Q: Which surface of the target does this nanobody cover? The target is a thioredoxin domain-containing protein from Candidatus Ruthturnera calyptogenae.

Target sequence: MFPNVEGRDFYSNESVLLSDLFSDKVSLVNVWASWCVTCRQEHQMMMNIANNKDLLLIGINYKDTKVDGKRYLEMLGNPFDVILFDPNGKIGLDLGVYATPETFLVNQQGVILHKHIGAIDSKVWEEGFIPHIKKKVI

Starting nanobody: QVQLQESGGGLVQAGGSLRLSCAASGSTFNINREGWYRQAPGKEREFVAAIISNGITLYADSVKGRFTISRDNAKNTVYLQMNSLKPEDTAVYYCAVRLRGGPFYDYWGQGTQVTVSS

The two are predicted to dock like this:
Amino acid sequence: MFPNVEGRDFYSNESVLLSDLFSDKVSLVNVWASWCVTCRQEHQMMMNIANNKDLLLIGINYKDTKVDGKRYLEMLGNPFDVILFDPNGKIGLDLGVYATPETFLVNQQGVILHKHIGAIDSKVWEEGFIPHIKKKVI
Amino acid sequence: QVQLQESGGGLVQAGGSLRLSCAASGSTFNINREGWYRQAPGKEREFVAAIISNGITLYADSVKGRFTISRDNAKNTVYLQMNSLKPEDTAVYYCAVRLRGGPFYDYWGQGTQVTVSS
Repeated sequence: MFPNVEGRDFYSNESVLLSDLFSDKVSLVNVWASWCVTCRQEHQMMMNIANNKDLLLIGINYKDTKVDGKRYLEMLGNPFDVILFDPNGKIGLDLGVYATPETFLVNQQGVILHKHIGAIDSKVWEEGFIPHIKKKVI
Repeated sequence: QVQLQESGGGLVQAGGSLRLSCAASGSTFNINREGWYRQAPGKEREFVAAIISNGITLYADSVKGRFTISRDNAKNTVYLQMNSLKPEDTAVYYCAVRLRGGPFYDYWGQGTQVTVSS
């Protein structure tokens, strides 16, 4: 089960329970930071994945500032439907994340279907994530 | 480009209700997030409510249980139902939209005044 963690919505600064974001779609939870070189390397892949309307993309802005995170997204584009702000790394700690990027695939009930540490490229996506997404068809 | 028009503001007594509307026109197919903000005299603009593309709603703590955000996709209109209004809800209310792929809110309405008398 995905941990029941509380964070702040990046746009509104409103308190959000992460499990409340899980809905009628499978969710992709991506832990990222503006200072993370590997996150930048995967960013276009995240933008491409965001075109998939069957997924909800949740960003965790890990040990960052709003100014730097905002600038990063302005420069590269924002693939996320929702971003939680994690300036002190508390959300990352509760998720067991020590480095960025790290990505979780989570079903509507909060069950972790797949986890990947490091950048997602086409091979990781097709072989690691897609099989769990397609099982939802049944 | 997107144009936003708020309506539904006015004067109401404490405990009363109002429904605000935000009609979107123009190139609306890319709208990913719609929200309401408010600004009282002498204060900074503050978040009120938002609705996201998959229907998830977010509310400021000060309005939870009293305000409800909803969307009518056929009319490209977002509503804010405000119940149990208090004098501290007095403000100019602004709607805003975020386009898919954009970093933050790209377009803002001109605002509608809500005044709650005690």

A: It covers a patchwork of strands, loops and helices, including target Asp9 to Glu14, Leu21, Leu56 and Lys70 to Val82. Numbering is sequential along each chain, without an antibody scheme. All structures and outcomes here come from prediction, with no binding measured. Each trial is compared with the parent, the best design so far.

Q: What do p.Gly102Leu and p.Pro103His do in CDR3?

A: They are predicted to diminish binding. In the parent, Gly102 grazes target Asn78 and Pro103 rests against target Glu74. The variant cannot be placed reliably, so neither mutation can be singled out.

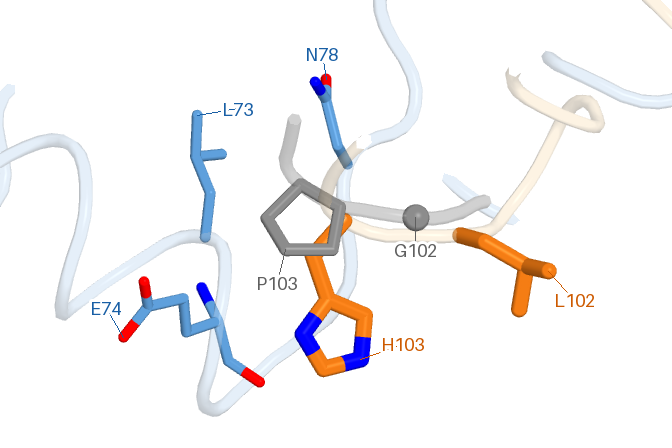
Mutations p.Gly102Leu and p.Pro103His near target Leu73, Glu74 and Asn78, with old side chains gray, new ones orange and target residues blue. Dashes in these pictures mark polar contacts in a single prediction; the text follows the consensus of the predictions, so the two can differ.

Q: And p.Asn54Leu in CDR2 with p.Arg98Asn in CDR3?

A: Predicted affinity holds about level, and the parent stays. Leu54 keeps the contact with target Leu56 and adds Lys25. Asn98 loses arginine's hydrogen bonds to the target backbone at Asn78 and Phe80, and binder Asn32 loses its bond to target Asp81. Gains and losses may cancel.

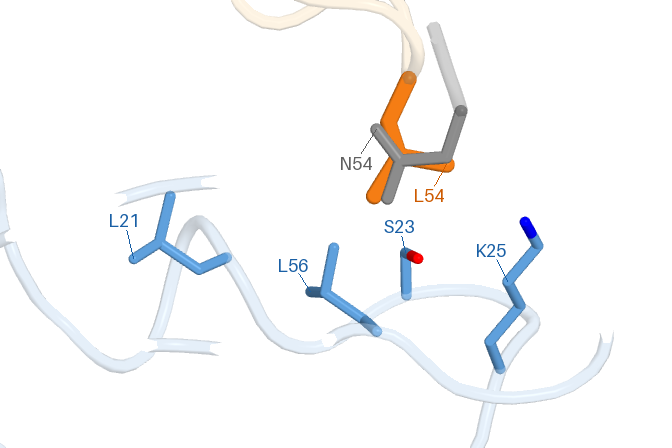
Mutation p.Asn54Leu beside target Leu21, Ser23, Lys25 and Leu56.

Q: What about p.Phe104Val in CDR3?

A: It comes out behind in the prediction. Phe104 lies against target Tyr11 and Lys70. Valine may be too short to reach them, though its placement is uncertain.

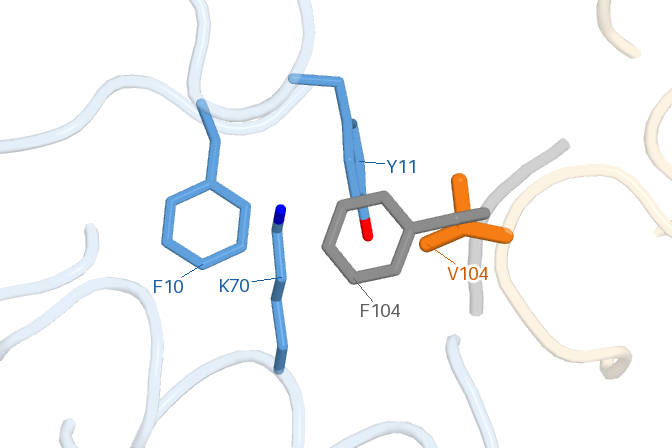
Mutation p.Phe104Val near target Phe10, Tyr11 and Lys70.

Q: How does p.Gly102Pro fare?

A: Predicted affinity falls sharply, with no dependable pose. Gly102 only brushes target Asn78, so its backbone may be what matters: proline restricts the loop and has no amide hydrogen to donate.

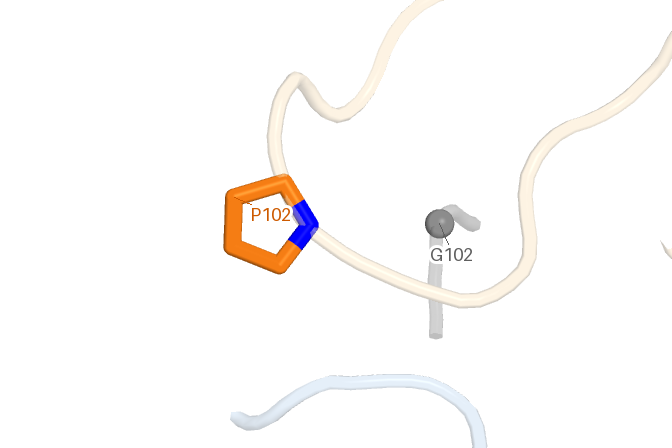
Mutation p.Gly102Pro, with the variant laid onto the parent's pose and no target residue close enough to draw.

Q: Take p.Ser53Lys and p.Leu58Pro in CDR2, with p.Arg100Thr in CDR3.

A: They are predicted to impair binding severely. The parent's Leu58 leans on target Asp9, while Ser53 and Arg100 skim target Asp81 and Ala50, respectively. Proline could distort the binder's strand, but the variant's pose is unresolved.

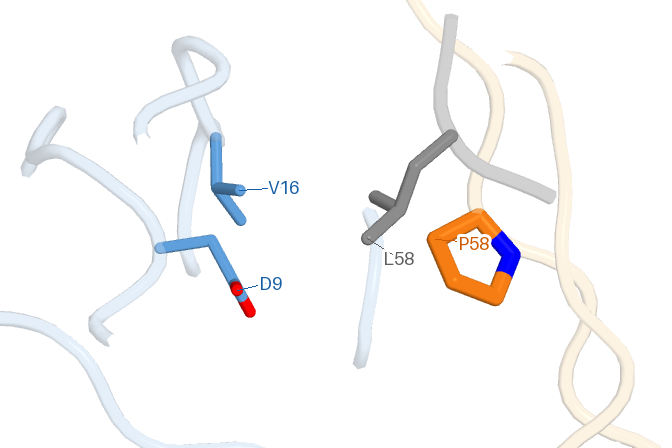
Mutation p.Leu58Pro near target Asp9 and Val16.

Q: What of p.Arg33Ser in CDR1, with p.Ser53Lys and p.Phe104Leu?

A: The variant comes out far behind in the prediction, without a trustworthy pose. Arg33 forms a salt bridge with target Asp9 and, like Phe104, touches target Tyr11. Serine cannot replace that charge, which is one possible cause.

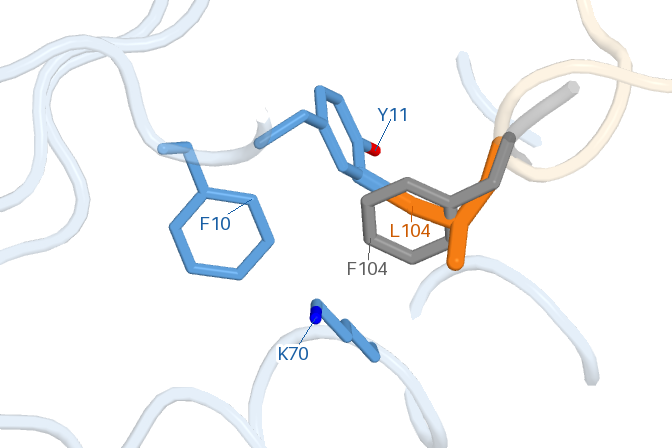
Mutation p.Phe104Leu near target Phe10, Tyr11 and Lys70.

Q: And p.Ile56Lys in CDR2 with p.Phe104Ser?

A: Predicted affinity falls. Ile56 makes a hydrophobic contact with target Leu21, where a charge may fit poorly, and serine has little of Phe104's reach toward target Tyr11 and Lys70. The new contacts cannot be read reliably.

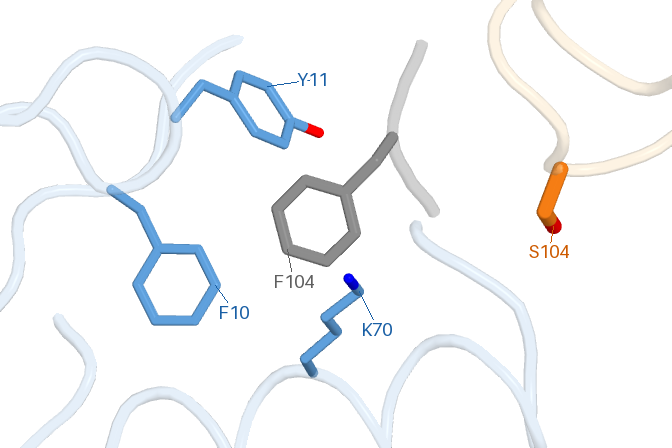
Mutation p.Phe104Ser, laid onto the parent's pose near target Phe10, Tyr11 and Lys70.

Q: What does p.Gly101Ser do in CDR3?

A: Predicted binding is essentially unchanged, and the parent stays. Gly101's backbone hydrogen bond with target Asn78 gives way to a faint touch on target Gly77, and binder Arg98 also lets go of Asn78. These contacts seem dispensable here.

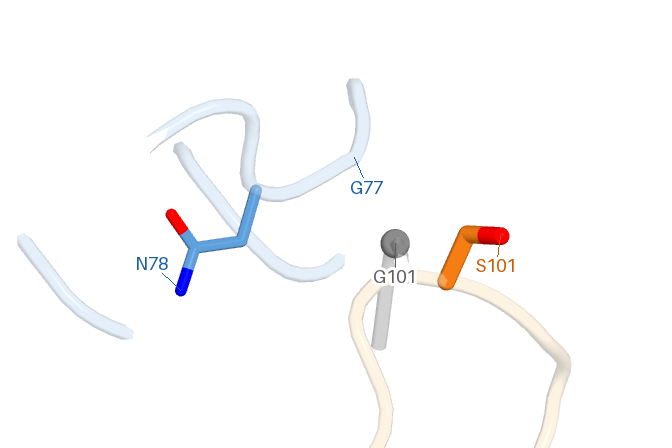
Mutation p.Gly101Ser beside target Gly77 and Asn78.

Q: How about p.Leu58Asn with p.Pro103Thr?

A: They are predicted to diminish binding greatly. The original residues press against target Asp9 and Glu74, respectively. Their polar replacements may pack less well or loosen CDR3, but no clear pose emerges.

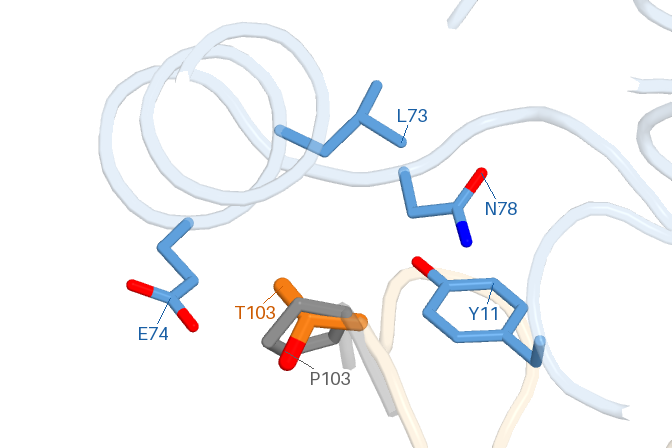
Mutation p.Pro103Thr near target Tyr11, Leu73, Glu74 and Asn78.

Q: What happens with p.Phe29Ser in CDR1 and p.Phe104Glu?

A: They are predicted to boost binding, and this becomes the parent. Phe29 had no steady contact, whereas Ser29 hydrogen-bonds through its backbone to target Lys53. Glu104 still lies against target Tyr11 and adds a salt bridge with Lys70, although binder Arg33 slips off Tyr11. Glutamate plausibly offers both reach and a complementary charge, but either mutation could drive the gain.

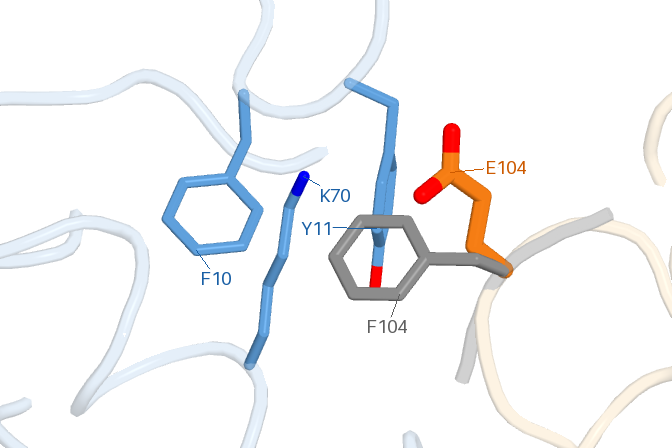
Mutation p.Phe104Glu beside target Phe10, Tyr11 and Lys70.

Q: And p.Asn32Arg and p.Arg33Asn in CDR1, with p.Pro103Leu?

A: Predicted affinity falls steeply, leaving the pose uncertain. In the parent, Asn32 hydrogen-bonds to target Asp81, Arg33 pairs with target Asp9, and Pro103 just grazes target Glu74. Shifting the arginine by one position may misplace its charge.

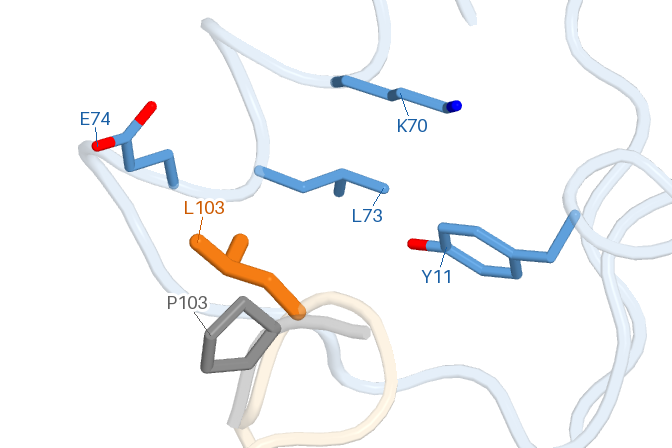
Mutation p.Pro103Leu near target Tyr11, Lys70, Leu73 and Glu74.

Q: What about p.Ile52Tyr and p.Asn54Tyr in CDR2, with p.Arg98Phe?

A: This comes out far behind in the prediction. Ile52 sits against target Val82, and Asn54 against target Asp24 and Leu56, while Arg98 bonds to the target backbone at Asn78 and Phe80. Three aromatic rings may crowd the interface, though no reliable pose confirms it.

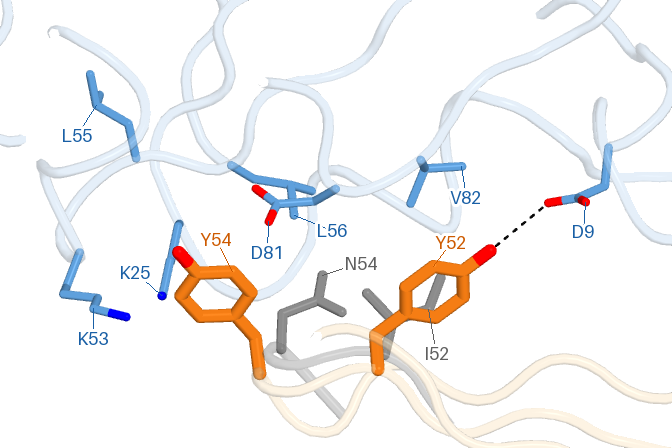
Mutations p.Ile52Tyr and p.Asn54Tyr near target residues including Lys25, Leu56, Asp81 and Val82.

Q: And p.Arg98Phe with p.Arg100Phe?

A: They are predicted to impair binding badly, and the variant has no settled placement. This parent's Arg100 bonds to the backbone of target Ala50 and forms a salt bridge with target Asp81. Phenylalanine side chains can supply neither these links nor Arg98's hydrogen bonds.

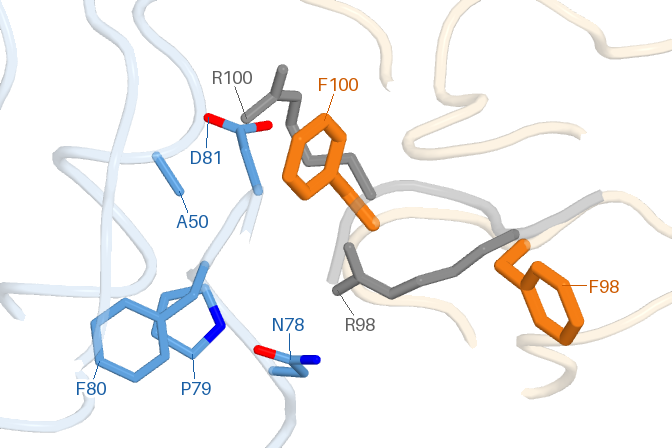
Mutations p.Arg98Phe and p.Arg100Phe, laid onto the parent's pose near target Ala50, Asn78, Phe80 and Asp81.

Q: What does p.Tyr105Gly do in CDR3?

A: Predicted affinity rises greatly, making this the parent. Neither residue touches the target steadily. Elsewhere, binder Asn30 gains a hydrogen bond to target Lys53, Arg33 regains target Tyr11, and Arg100 bonds to the backbone of target Asn52. Removing the ring may let CDR3 settle more favorably.

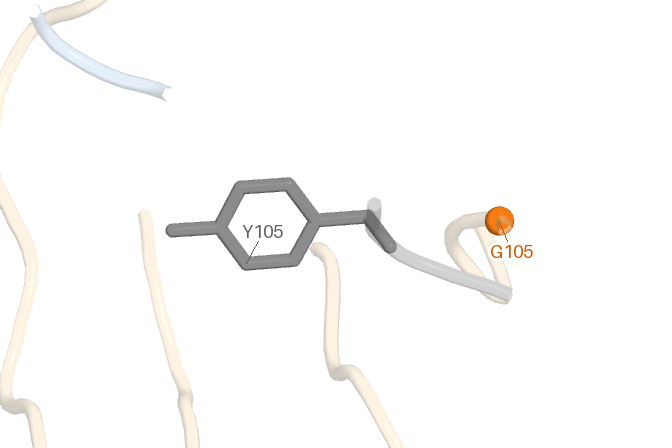
Mutation p.Tyr105Gly, with the old binder laid onto the new pose and no target residue close enough to draw.

Q: How do p.Glu34Met in CDR1, p.Ile56Tyr and p.Asp106Ala in CDR3 fare?

A: They are predicted to improve binding and are carried forward. Tyr56 keeps isoleucine's contacts with target Asp20 and Leu21, and its larger ring reaches Val16. Binder positions 34 and 106 make no steady contact before or after, but shedding two negative charges might help near this acidic surface. Their shares cannot be separated.

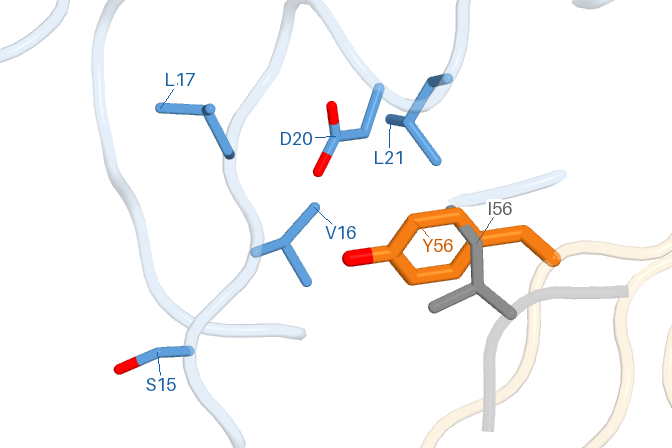
Mutation p.Ile56Tyr beside target Ser15, Val16, Leu17, Asp20 and Leu21.

Q: What about p.Glu104Pro?

A: It is predicted to diminish binding. In this parent, Glu104 hydrogen-bonds to target Tyr11 and Asn78 and nestles against Tyr11, Leu73 and Glu74. Proline keeps only the last two. Binder Asn54 and Arg100 pick up target Asp24 and Pro79, respectively, apparently without making up the loss.

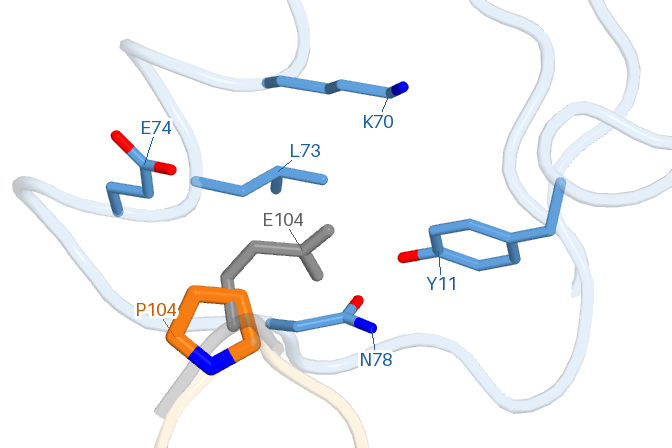
Mutation p.Glu104Pro near target Tyr11, Lys70, Leu73, Glu74 and Asn78.

Q: And p.Glu104Phe, p.Gly105Tyr and p.Ala106Asn?

A: Predicted affinity falls a long way. None of the new residues holds a steady contact, so Glu104's hydrogen bonds vanish. Binder Arg33 also loses target Tyr11, and Arg100 loses its bonds to the target backbone at Asn52 and Leu55, suggesting that the loop sits differently.

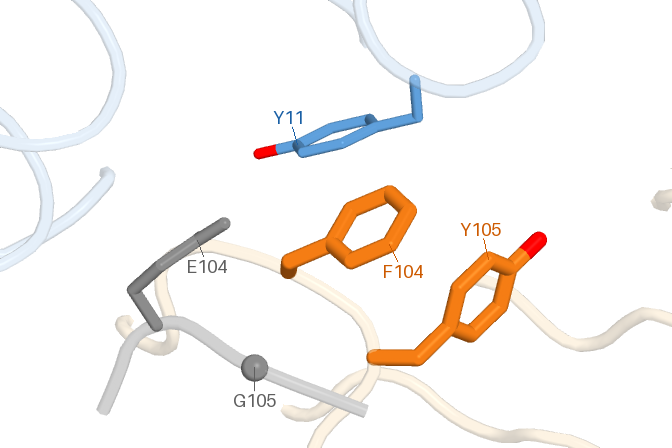
Mutations p.Glu104Phe and p.Gly105Tyr near target Tyr11, with the old binder laid onto the new pose.

Q: Which design is best overall?

A: The one carrying p.Phe29Ser, p.Glu34Met, p.Ile56Tyr, p.Phe104Glu, p.Tyr105Gly and p.Asp106Ala. It comes out far ahead of the start in the prediction, with a confidently modelled interface.

Final nanobody: QVQLQESGGGLVQAGGSLRLSCAASGSTSNINRMGWYRQAPGKEREFVAAIISNGYTLYADSVKGRFTISRDNAKNTVYLQMNSLKPEDTAVYYCAVRLRGGPEGAYWGQGTQVTVSS

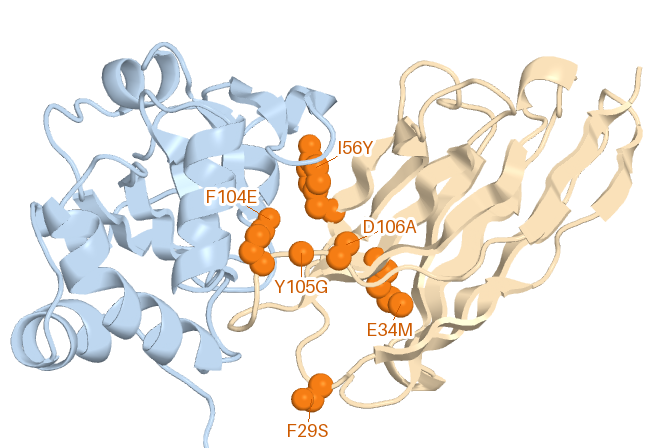
The final complex, with the target pale blue, the binder pale orange and side chains that differ from the start as orange spheres.

Q: What does this target want from a binder?

A: The predictions favor arginine at binder positions 33 and 100, pairing with target Asp9 and Asp81, with Arg100 also bonding to the target backbone. They favor a long hydrogen-bonding side chain, glutamate, at 104 beside target Tyr11 and Asn78, and tyrosine at 56 over target Val16 and Leu21. Glycine suits 102, which bonds backbone to backbone with target Asn78, and 105, where the largest predicted gain comes without direct contact.

They disfavor proline at 102 or 104, valine at 104 and tyrosine at 105. Replacing Arg33, Leu58, Arg100 or Pro103, or putting phenylalanine at 98, also looks risky, though those mutations appear only in combinations.